# Designing an antibody against a Caulobacteraceae carrier domain

The starting design is an antibody Fv that lies across a largely helical surface of a carrier domain-containing protein from a Caulobacteraceae bacterium. All structures here are model-generated, and all binding effects are predicted from them rather than measured.

Target: MDGACPQRAPGERIGGMVAELLAKKGLPPVERDQNLRDAGLASLDIVHLMLAVEDDFGLVVPQDRMTPEAFRSIAAIEALVASLA

Starting design: VH: EVQLVQSGPEVKKPGASIKVSCRASGYTFNRRSMTWVRQAPGQGLEWMGWISSRRGKSNSAQKFQGRVTMTTDTSTSTAYMEVRSLRSDDTAVYYCARKRYDLSKLSLTFYWGQGTLVTVSS VL: DIVMTQSPLSLPVTLGQPASISCRSSRGLDEDDAANLLNWFQQRPGQSPRRLIHNVSTRDSGVPDRFSGSGSRTDFTLKISRVEAEDVGVYYCMQLIFGPLTFGQGTKVEIK

Here is the predicted structure of the unmutated complex.
């Protein structure tokens, strides 16, 4: 069983996804509570982040929970993931 | 490459049940959801429901609630979908399907099983 | 729940002529730009569906350039510039972002 150890804490996995998106856009890293839109991620980037989170955590986020508020920061996404457990 | 291989065709009588299997090959079964869709002869695709392999949570279309059970077995990388109390209008090809998102490529991929024909007749 | 509505449901075409299929969603697929994540699938007789277009207008690998997609928000179109015999089948628009996956009713393309 090689490969990544995706058993990292949820916040670390989410932070990694956010960091990857920021790097693709040439943007600096963010803090856990930092607003992602203010950091330069556009609405489409947030949609890609939503898709990545669903895929990584094996979740289906209900339509009424796929909102900008729920994906406003790394911390907010972590709370969303925990609530869907 | 991900492949979804389903169980073979079956003929059932009304009132019986059917359990369709969908075995994933390639890796990543335990981190993904599986979607079930059916297609009656000459009709369009109809979403039935989904199940998450990691958490065991599932949801089904209201039309099927009470008759459909979805399960997984991570040790064999297999998802199952059971329809109970079969009726003639349950005759259809049943598909499993999986979406996979790759953040590095910003791409969504969608894989379909080959389909399982279930015929319900007296 | 999102409803995807296709028009027409049956589309007889002459070989070599263009074809156009419309798809409308009951709500925007994203409040900003996620409408760009609408997909088109082709299902040839007896086969599993095959994706042709993702993100509204991006052709999948190996899809001929006679297929093109366009649209935004709630209104989307798949066009085939010159229909060939191998294009017979049913075409579905599909959203894969929100909750349960949702499809149009399908448009059956056949040669007349």
């Amino acid at each position: 069983m090689d490969g990544a150890c995706p058993q990292r804490a949820p916040g670390e996995r989410i932070g990694g996804m956010v960091a990857e998106l920021l790097a693709k856009k040439g943007l600096p890293p963010v803090e856990r509570d930092q607003n992602l839109r203010d950091a330069g991620l556009a609405s489409l980037d947030i949609v890609h982040l939503m898709l990545a989170v669903e895929d990584d955590f094996g979740l289906v986020v209900p339509q009424d929970r796929m909102t900008p508020e729920a994906f406003r920061s790394i911390a907010a996404i972590e709370a969303l993931v925990a609530s869907l457990a | 490459e991900v492949q979804l291989v389903q169980s073979g065709p079956e003929v059932k009588k009304p009132g019986a049940s059917i359990k369709v299997s969908c075995r994933a090959s390639g890796y990543t079964f335990n981190r993904r959801s599986m979607t079930w869709v059916r297609q009656a002869p000459g009709q369009g695709l109809e979403w039935m429901g989904w199940i998450s392999s990691r958490r065991g949570k599932s949801n089904s279309a209201q039309k099927f609630q009470g008759r459909v059970t979805m399960t997984t077995d991570t040790s064999t990388s297999t998802a199952y979908m059971e329809v109970r109390s079969l009726r003639s209008d349950d005759t259809a090809v049943y598909y499993c399907a999986r979406k996979r998102y790759d953040l590095s490529k910003l791409s969504l991929t969608f894989y379909w099983g080959q389909g399982t024909l279930v015929t319900v007749s007296s | 729940d999102i409803v995807m509505t296709q028009s027409p449901l049956s589309l007889p075409v002459t070989l070599g002529q263009p074809a156009s299929i419309s798809c409308r969603s009951s709500r925007g697929l994203d409040e900003d730009d996620a409408a760009n994540l609408l997909n088109w699938f082709q299902q040839r007789p007896g086969q599993s569906p095959r994706r042709l277009i993702h993100n509204v207008s991006t052709r999948d690998s190996g899809v001929p350039d006679r297929f093109s997609g366009s649209g935004s928000r709630t209104d989307f179109t798949l066009k085939i510039s010159r229909v060939e015999a191998e294009d017979v089948g049913v075409y579905y628009c599909m959203q894969l972002i929100f909750g349960p996956l949702t499809f149009g009713q399908g448009t059956k393309v056949e040669i007349k």

HC and LC mark the antibody's heavy (VH) and light (VL) chains, and residues without either label belong to the target. Numbering is sequential along each chain.

The third HC loop makes the broadest contact. HC Y101 lies against H48, L51, A52 and D55, HC L103 against M17, E20, L21 and A52, and HC L106 against K24 and H48. HC K99 forms a salt bridge with E54, and HC R32 forms one with D55. HC W50 rests on V60, while the LC reaches S43, V47, Q63 and M66.

## Variant 1

Problem: Is HC W50->F + HC Y101->R predicted to outperform the starting design at binding?

Solution: No, it falls far short, and no reliable complex emerges. Phenylalanine offers V60 a smaller ring, while arginine puts a flexible, charged chain against the nonpolar L51 and A52. Either could be responsible.

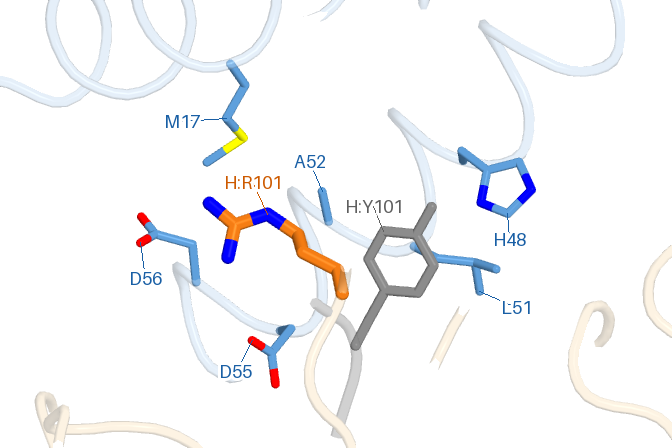
HC Y101->R near H48, L51, A52 and D55, with the old side chain gray, the new one orange and target residues blue. Throughout, dashed lines are the polar contacts of just the one model drawn; the description keeps to bonds found in a majority of the models.

## Variant 2

Problem: Is the antibody expected to bind better with HC K99->Y + LC D30->L?

Solution: No, far worse, with no dependable placement on the target. Tyrosine cannot replace the lysine's salt bridge to E54. That loss is the likelier cause, since LC D30 has no stable target contact.

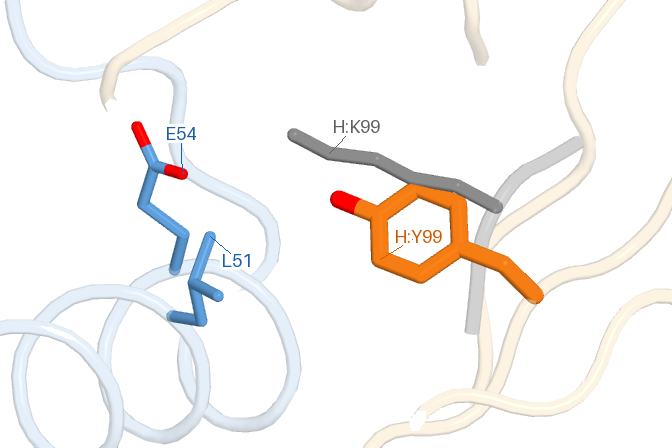
HC K99->Y beside L51 and E54.

## Variant 3

Problem: If HC R31->T + HC S52->E were the only difference from the best design so far, would predicted binding remain the same?

Solution: No, it would increase. HC S52 hydrogen-bonds to the G58 backbone, whereas the longer glutamate lies against both G58 and L59. HC 31 only skims the surface before and after. Wider coverage of the target loop may explain the gain, though neither substitution is tested alone. Both carry forward.

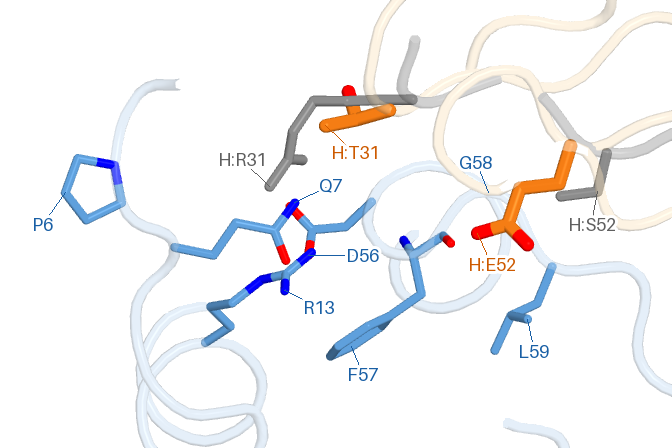
HC R31->T + HC S52->E near D56, F57, G58 and L59.

## Variant 4

Problem: Does HC Y101->R + LC G99->F outperform the best design so far in predicted binding?

Solution: No, it underperforms badly and finds no convincing fit. Arginine again removes the ring from H48, L51 and A52, and two such failures cast suspicion on it. Phenylalanine may also crowd the V60 to Q63 stretch, which LC G99 grazes.

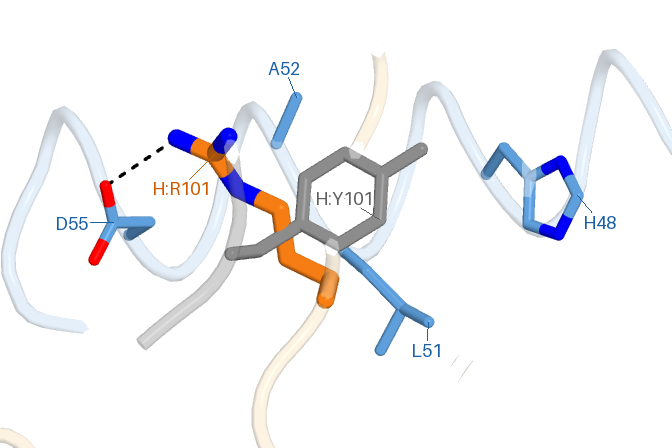
HC Y101->R beside H48, L51, A52 and D55.

## Variant 5

Problem: Is binding predicted to be better with HC R54->S + HC R98->K?

Solution: No, about the same. HC 54 trades a faint contact with Q7 for one with L59, and HC 98 loses its light touch on D55. HC K57 also loses a hydrogen bond to the A85 backbone. These contacts appear to matter little here, and neither substitution is kept.

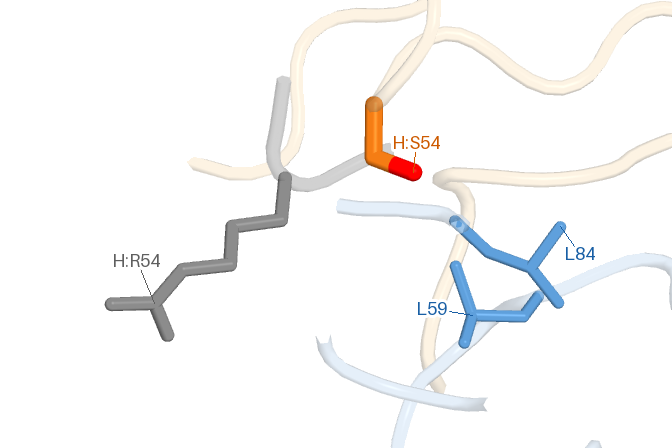
HC R54->S near L59 and L84, with the old binder laid onto the new pose.

## Variant 6

Problem: With HC E52->D + HC L106->F + LC R27->S as the only difference, would predicted binding stay the same?

Solution: No, it would drop sharply, leaving the pose uncertain. Aspartate shortens the reach toward G58 and L59, phenylalanine adds bulk against K24 and H48, and serine withdraws from the edge of Q63 and M66. Their effects cannot be separated.

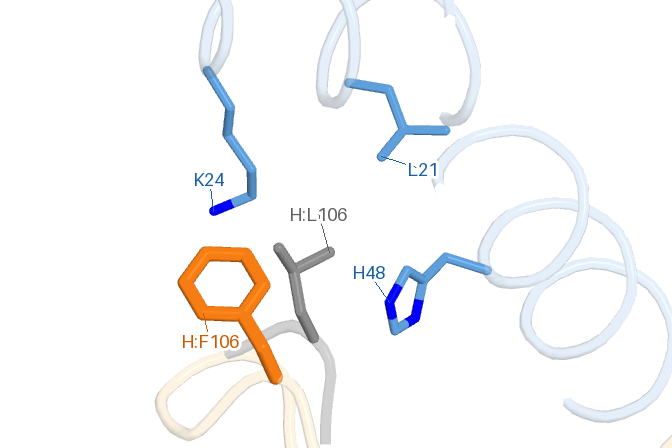
HC L106->F near L21, K24 and H48, with the variant laid onto the earlier design's pose.

## Variant 7

Problem: Is HC R32->K + HC R100->K + HC F110->Y expected to outperform the best design so far?

Solution: No, they perform alike. HC K32 keeps the salt bridge to D55 and hydrogen-bonds to its backbone, so either basic residue seems to serve. HC 100 still just brushes D55, and HC 110 makes no lasting contact. The HC E52 contact with G58 and the HC K57 bonds to the L84 and A85 backbone disappear without a net penalty. Nothing is kept.

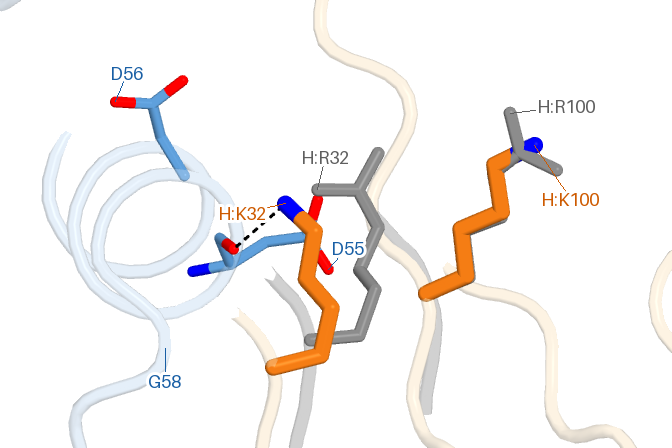
HC R32->K + HC R100->K near D55, D56 and G58.

## Variant 8

Problem: Does the antibody bind better in the prediction with LC R27->T + LC L96->D?

Solution: No, much worse. LC 27 loses its slight contact with Q63 and M66, and LC 96 now places a charge near the nonpolar L51, which is plausibly costly. Backbone hydrogen bonds from HC Y101 to D55 and from HC K57 to L84 and A85 also vanish, suggesting a wider disturbance.

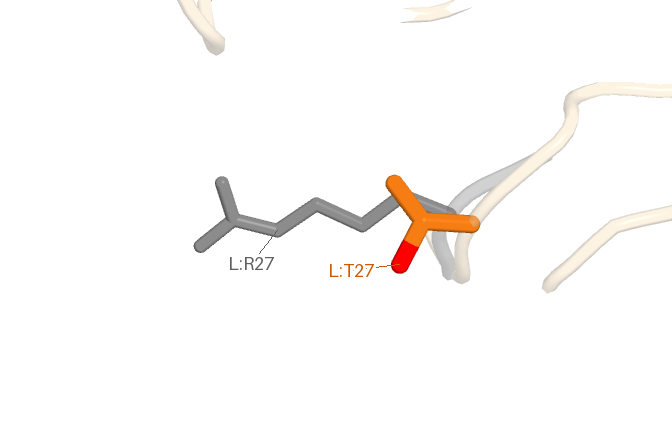
LC R27->T with the old binder laid onto the new pose and no target residue close enough to draw.

## Variant 9

Problem: If only HC L106->F + LC A34->G changed, would computed binding remain the same?

Solution: No, it would fall steeply. The ring retains K24 and H48 and adds L21, while glycine gives up a marginal contact with V47. The HC E52 and HC K57 contacts lost here are also lost harmlessly in variant 7, so the contacts do not explain the drop.

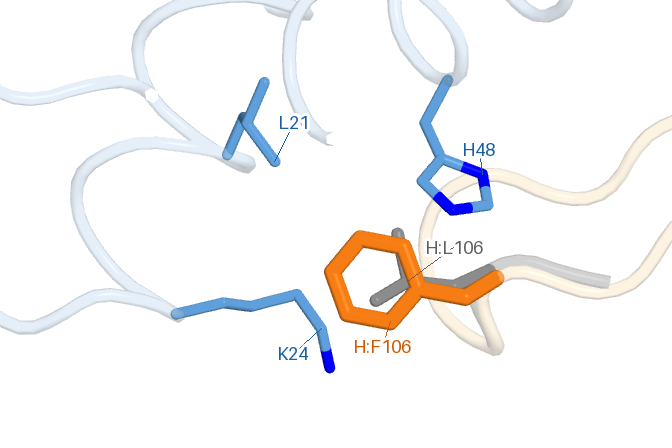
HC L106->F against L21, K24 and H48.

## Variant 10

Problem: Is HC R55->N + HC Y101->F + LC A34->G predicted to outperform the best design so far?

Solution: Yes, it outperforms, and all three carry forward. Phenylalanine loses the tyrosine's hydrogen bond to H48 and its packing against D55, but still covers H48, L51 and A52 and keeps the backbone bond to D55. The ring therefore seems to matter more than the hydroxyl.

HC N55 and LC G34 shed faint contacts, and HC E52 and HC K57 let go of G58 and A85, so the source of the gain is unclear. Because LC G34 is tolerated here, HC F106 becomes the main suspect in variant 9.

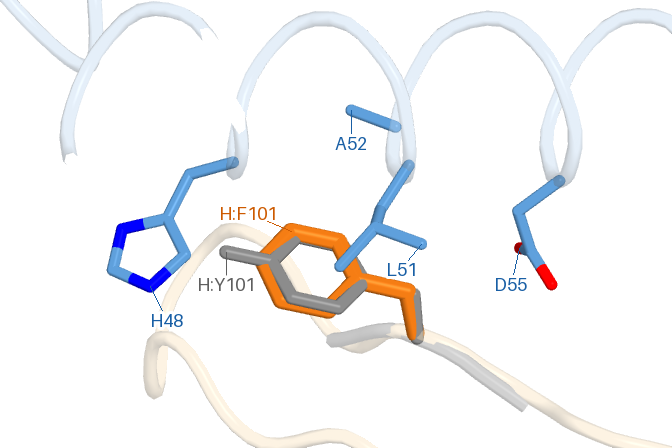
HC Y101->F beside H48, L51, A52 and D55.

## Variant 11

Problem: Is the antibody modelled to bind better with HC T28->R + LC L37->N?

Solution: No, worse. LC L37 sits against V47, and the polar asparagine loses that hydrophobic contact. This is the probable cause, as HC 28 has no consistent target contact in either form.

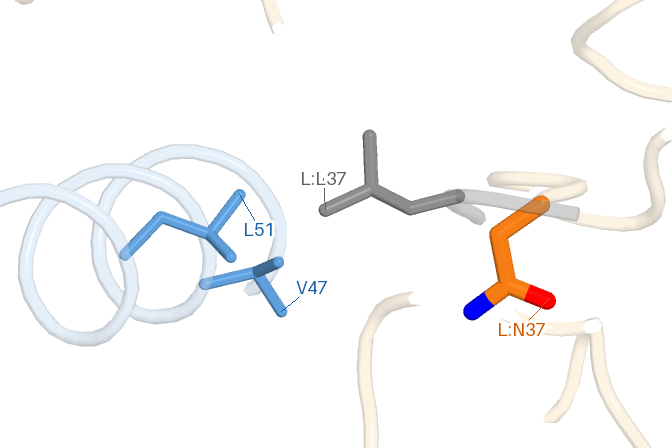
LC L37->N near V47 and L51.

## Variant 12

Problem: Would predicted binding hold steady if HC S33->E + LC L37->R were the only difference?

Solution: No, it would decrease greatly, with no trustworthy pose. Glutamate introduces a charge near V60, and arginine introduces one against V47. Both nonpolar neighbors probably disfavor such partners.

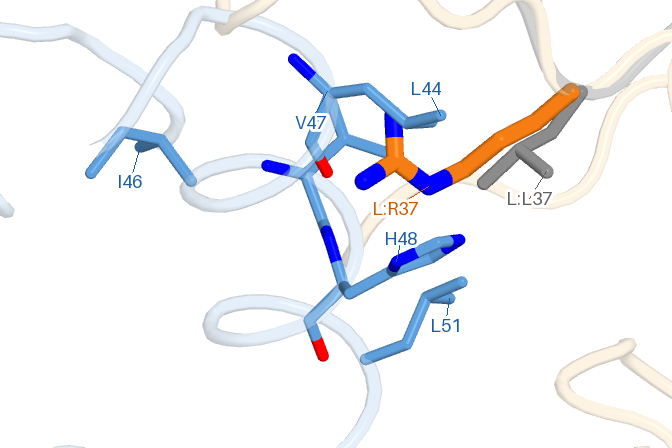
LC L37->R near L44, V47 and L51, with the variant laid onto the earlier design's pose.

## Variant 13

Problem: Does HC K57->L + LC A35->I beat the best design so far in predicted binding?

Solution: No, they are about level. Isoleucine adds S43 to the alanine's contact with L44, while HC 57 loses its glancing contact with L84. HC N55 gains contacts with L84 and A85, but HC R32 loses its bond to the D55 backbone. These changes may offset one another, and neither substitution is kept.

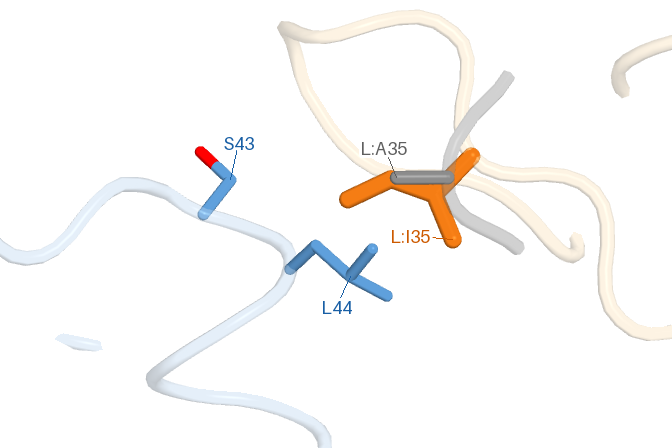
LC A35->I against S43 and L44.

## Variant 14

Problem: Is better binding expected with HC S33->Y + HC L103->H + LC D30->S?

Solution: No, far worse, and the complex cannot be placed with confidence. Polar histidine may suit the largely hydrophobic site at M17, L21 and A52 less well than leucine, and tyrosine may be too large beside V60. LC D30 has only a fleeting contact with S43 to lose.

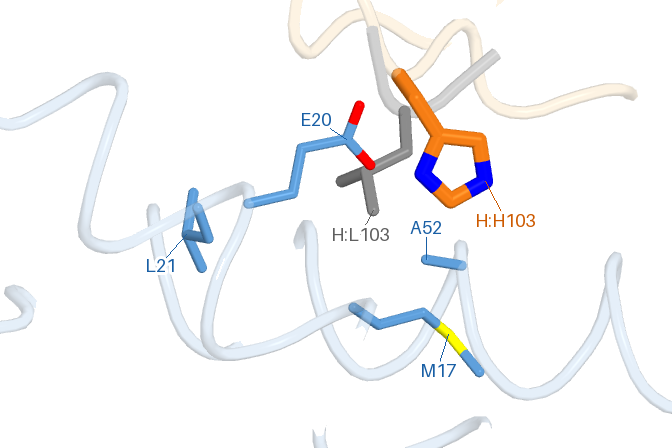
HC L103->H beside M17, E20, L21 and A52.

## Variant 15

Problem: If HC F101->V + HC L103->M were the only difference, would modelled binding be unchanged?

Solution: No, it would be much weaker, with no settled pose. Both replacements are hydrophobic, so shape probably matters too. Valine has less reach across H48, L51 and A52, and methionine lacks the branching that leucine presents to M17 and L21.

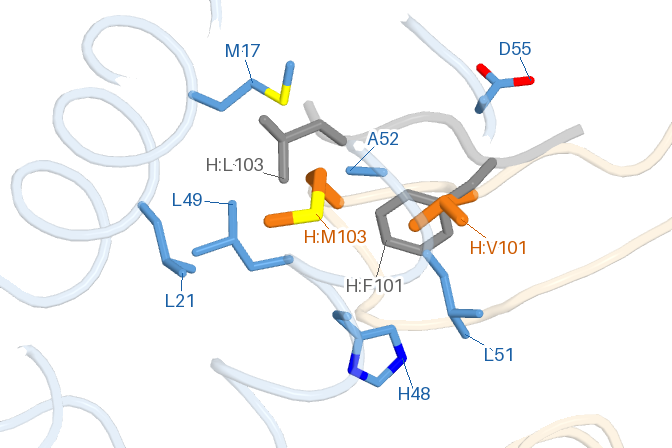
HC F101->V + HC L103->M near M17, L21, H48, L51 and A52.

## Variant 16

Problem: Is HC F101->L + HC L106->Y predicted to outperform the best design so far?

Solution: No, it does far worse and yields no credible complex. One ring leaves H48, L51 and A52, and another arrives at K24 and H48. Every variant lacking a ring at HC 101 or adding one at HC 106 fares badly, so both substitutions are suspect.

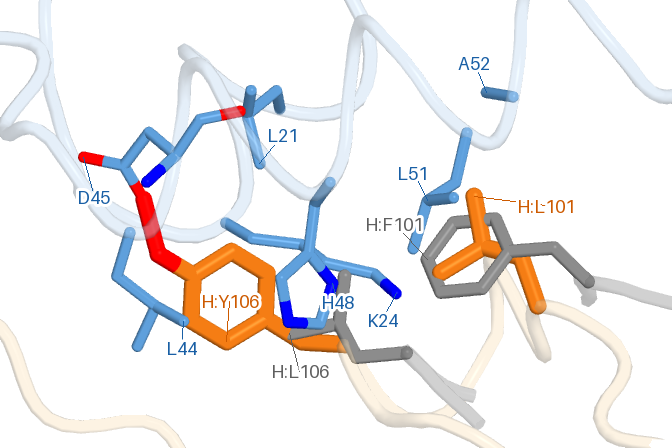
HC F101->L + HC L106->Y near L21, K24, H48, L51 and A52.

## Variant 17

Problem: Is the antibody predicted to bind better with HC R32->K + HC S33->V?

Solution: Yes, better, and both carry forward. Lysine preserves the hydrogen bond to the D55 backbone. HC S33 hardly reaches V60, whereas valine nestles against G58, L59 and V60. This compact hydrophobic fit is the likelier source of the gain, since HC K32 also appears in the neutral variant 7.

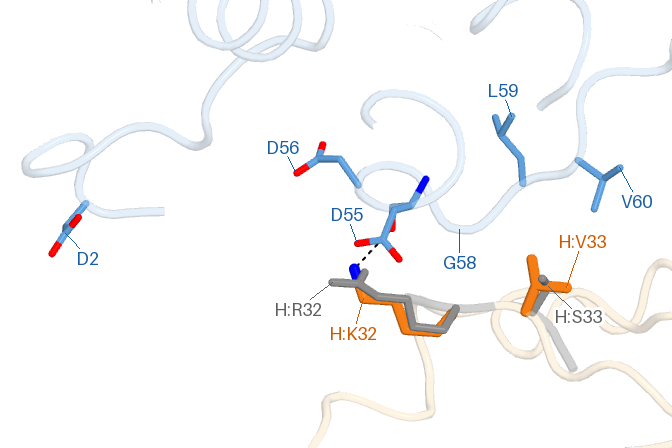
HC R32->K + HC S33->V near D55, G58, L59 and V60.

## Variant 18

Problem: With only HC V33->T + HC E52->V changed, would predicted binding remain the same?

Solution: No, it would decrease. Threonine resembles valine in shape but is more polar, and it retains only G58. HC 52 loses its L59 contact and its hydrogen bond to the V60 backbone, and now merely skims G58. New contacts from HC K57 to L84 and LC A35 to S43 apparently cannot offset the looser hold on this loop.

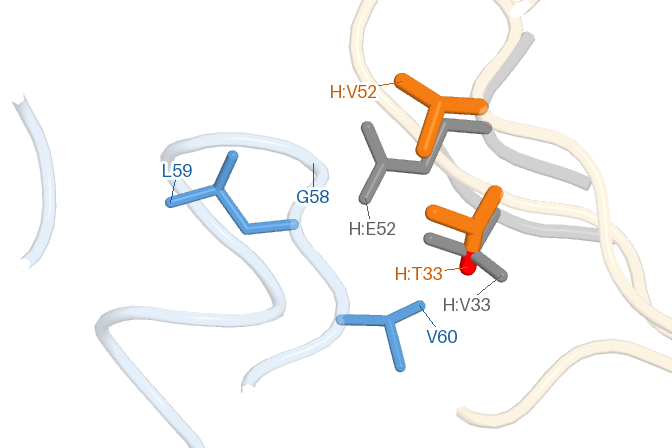
HC V33->T + HC E52->V beside G58, L59 and V60.

## The final design

Variant 17 is the best overall, with a confidently modelled interface and far better predicted binding than the start. It carries HC R31->T + HC R32->K + HC S33->V + HC S52->E + HC R55->N + HC Y101->F + LC A34->G.

Final design: VH: EVQLVQSGPEVKKPGASIKVSCRASGYTFNTKVMTWVRQAPGQGLEWMGWIESRNGKSNSAQKFQGRVTMTTDTSTSTAYMEVRSLRSDDTAVYYCARKRFDLSKLSLTFYWGQGTLVTVSS VL: DIVMTQSPLSLPVTLGQPASISCRSSRGLDEDDGANLLNWFQQRPGQSPRRLIHNVSTRDSGVPDRFSGSGSRTDFTLKISRVEAEDVGVYYCMQLIFGPLTFGQGTKVEIK

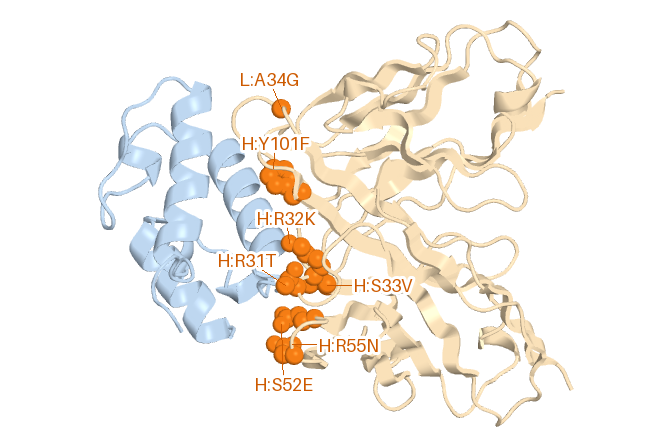
The whole final complex, with the target pale blue, the binder pale orange and side chains that differ from the start as orange spheres.

## What this target wants

Substitutions are always tested in combination, so these preferences are inferences. On the helices, the predictions favor an aromatic ring at HC 101 over H48, L51 and A52, flanked by leucines at HC 103 (M17, L21) and HC 106 (K24, H48). They favor basic partners for the acidic pair, with HC K99 at E54 and lysine or arginine at HC 32 beside D55.

The G58 to V60 loop is best served by a small hydrophobic valine at HC 33 and a glutamate at HC 52 that reaches its backbone, alongside HC W50. Near V47, leucine is favored at LC 37.

The predictions disfavor losing the ring at HC 101, adding one at HC 106, and placing charge or bulk at HC 33. They also disfavor polar or charged side chains at HC 103, LC 37 and LC 96, which face the target's hydrophobic residues.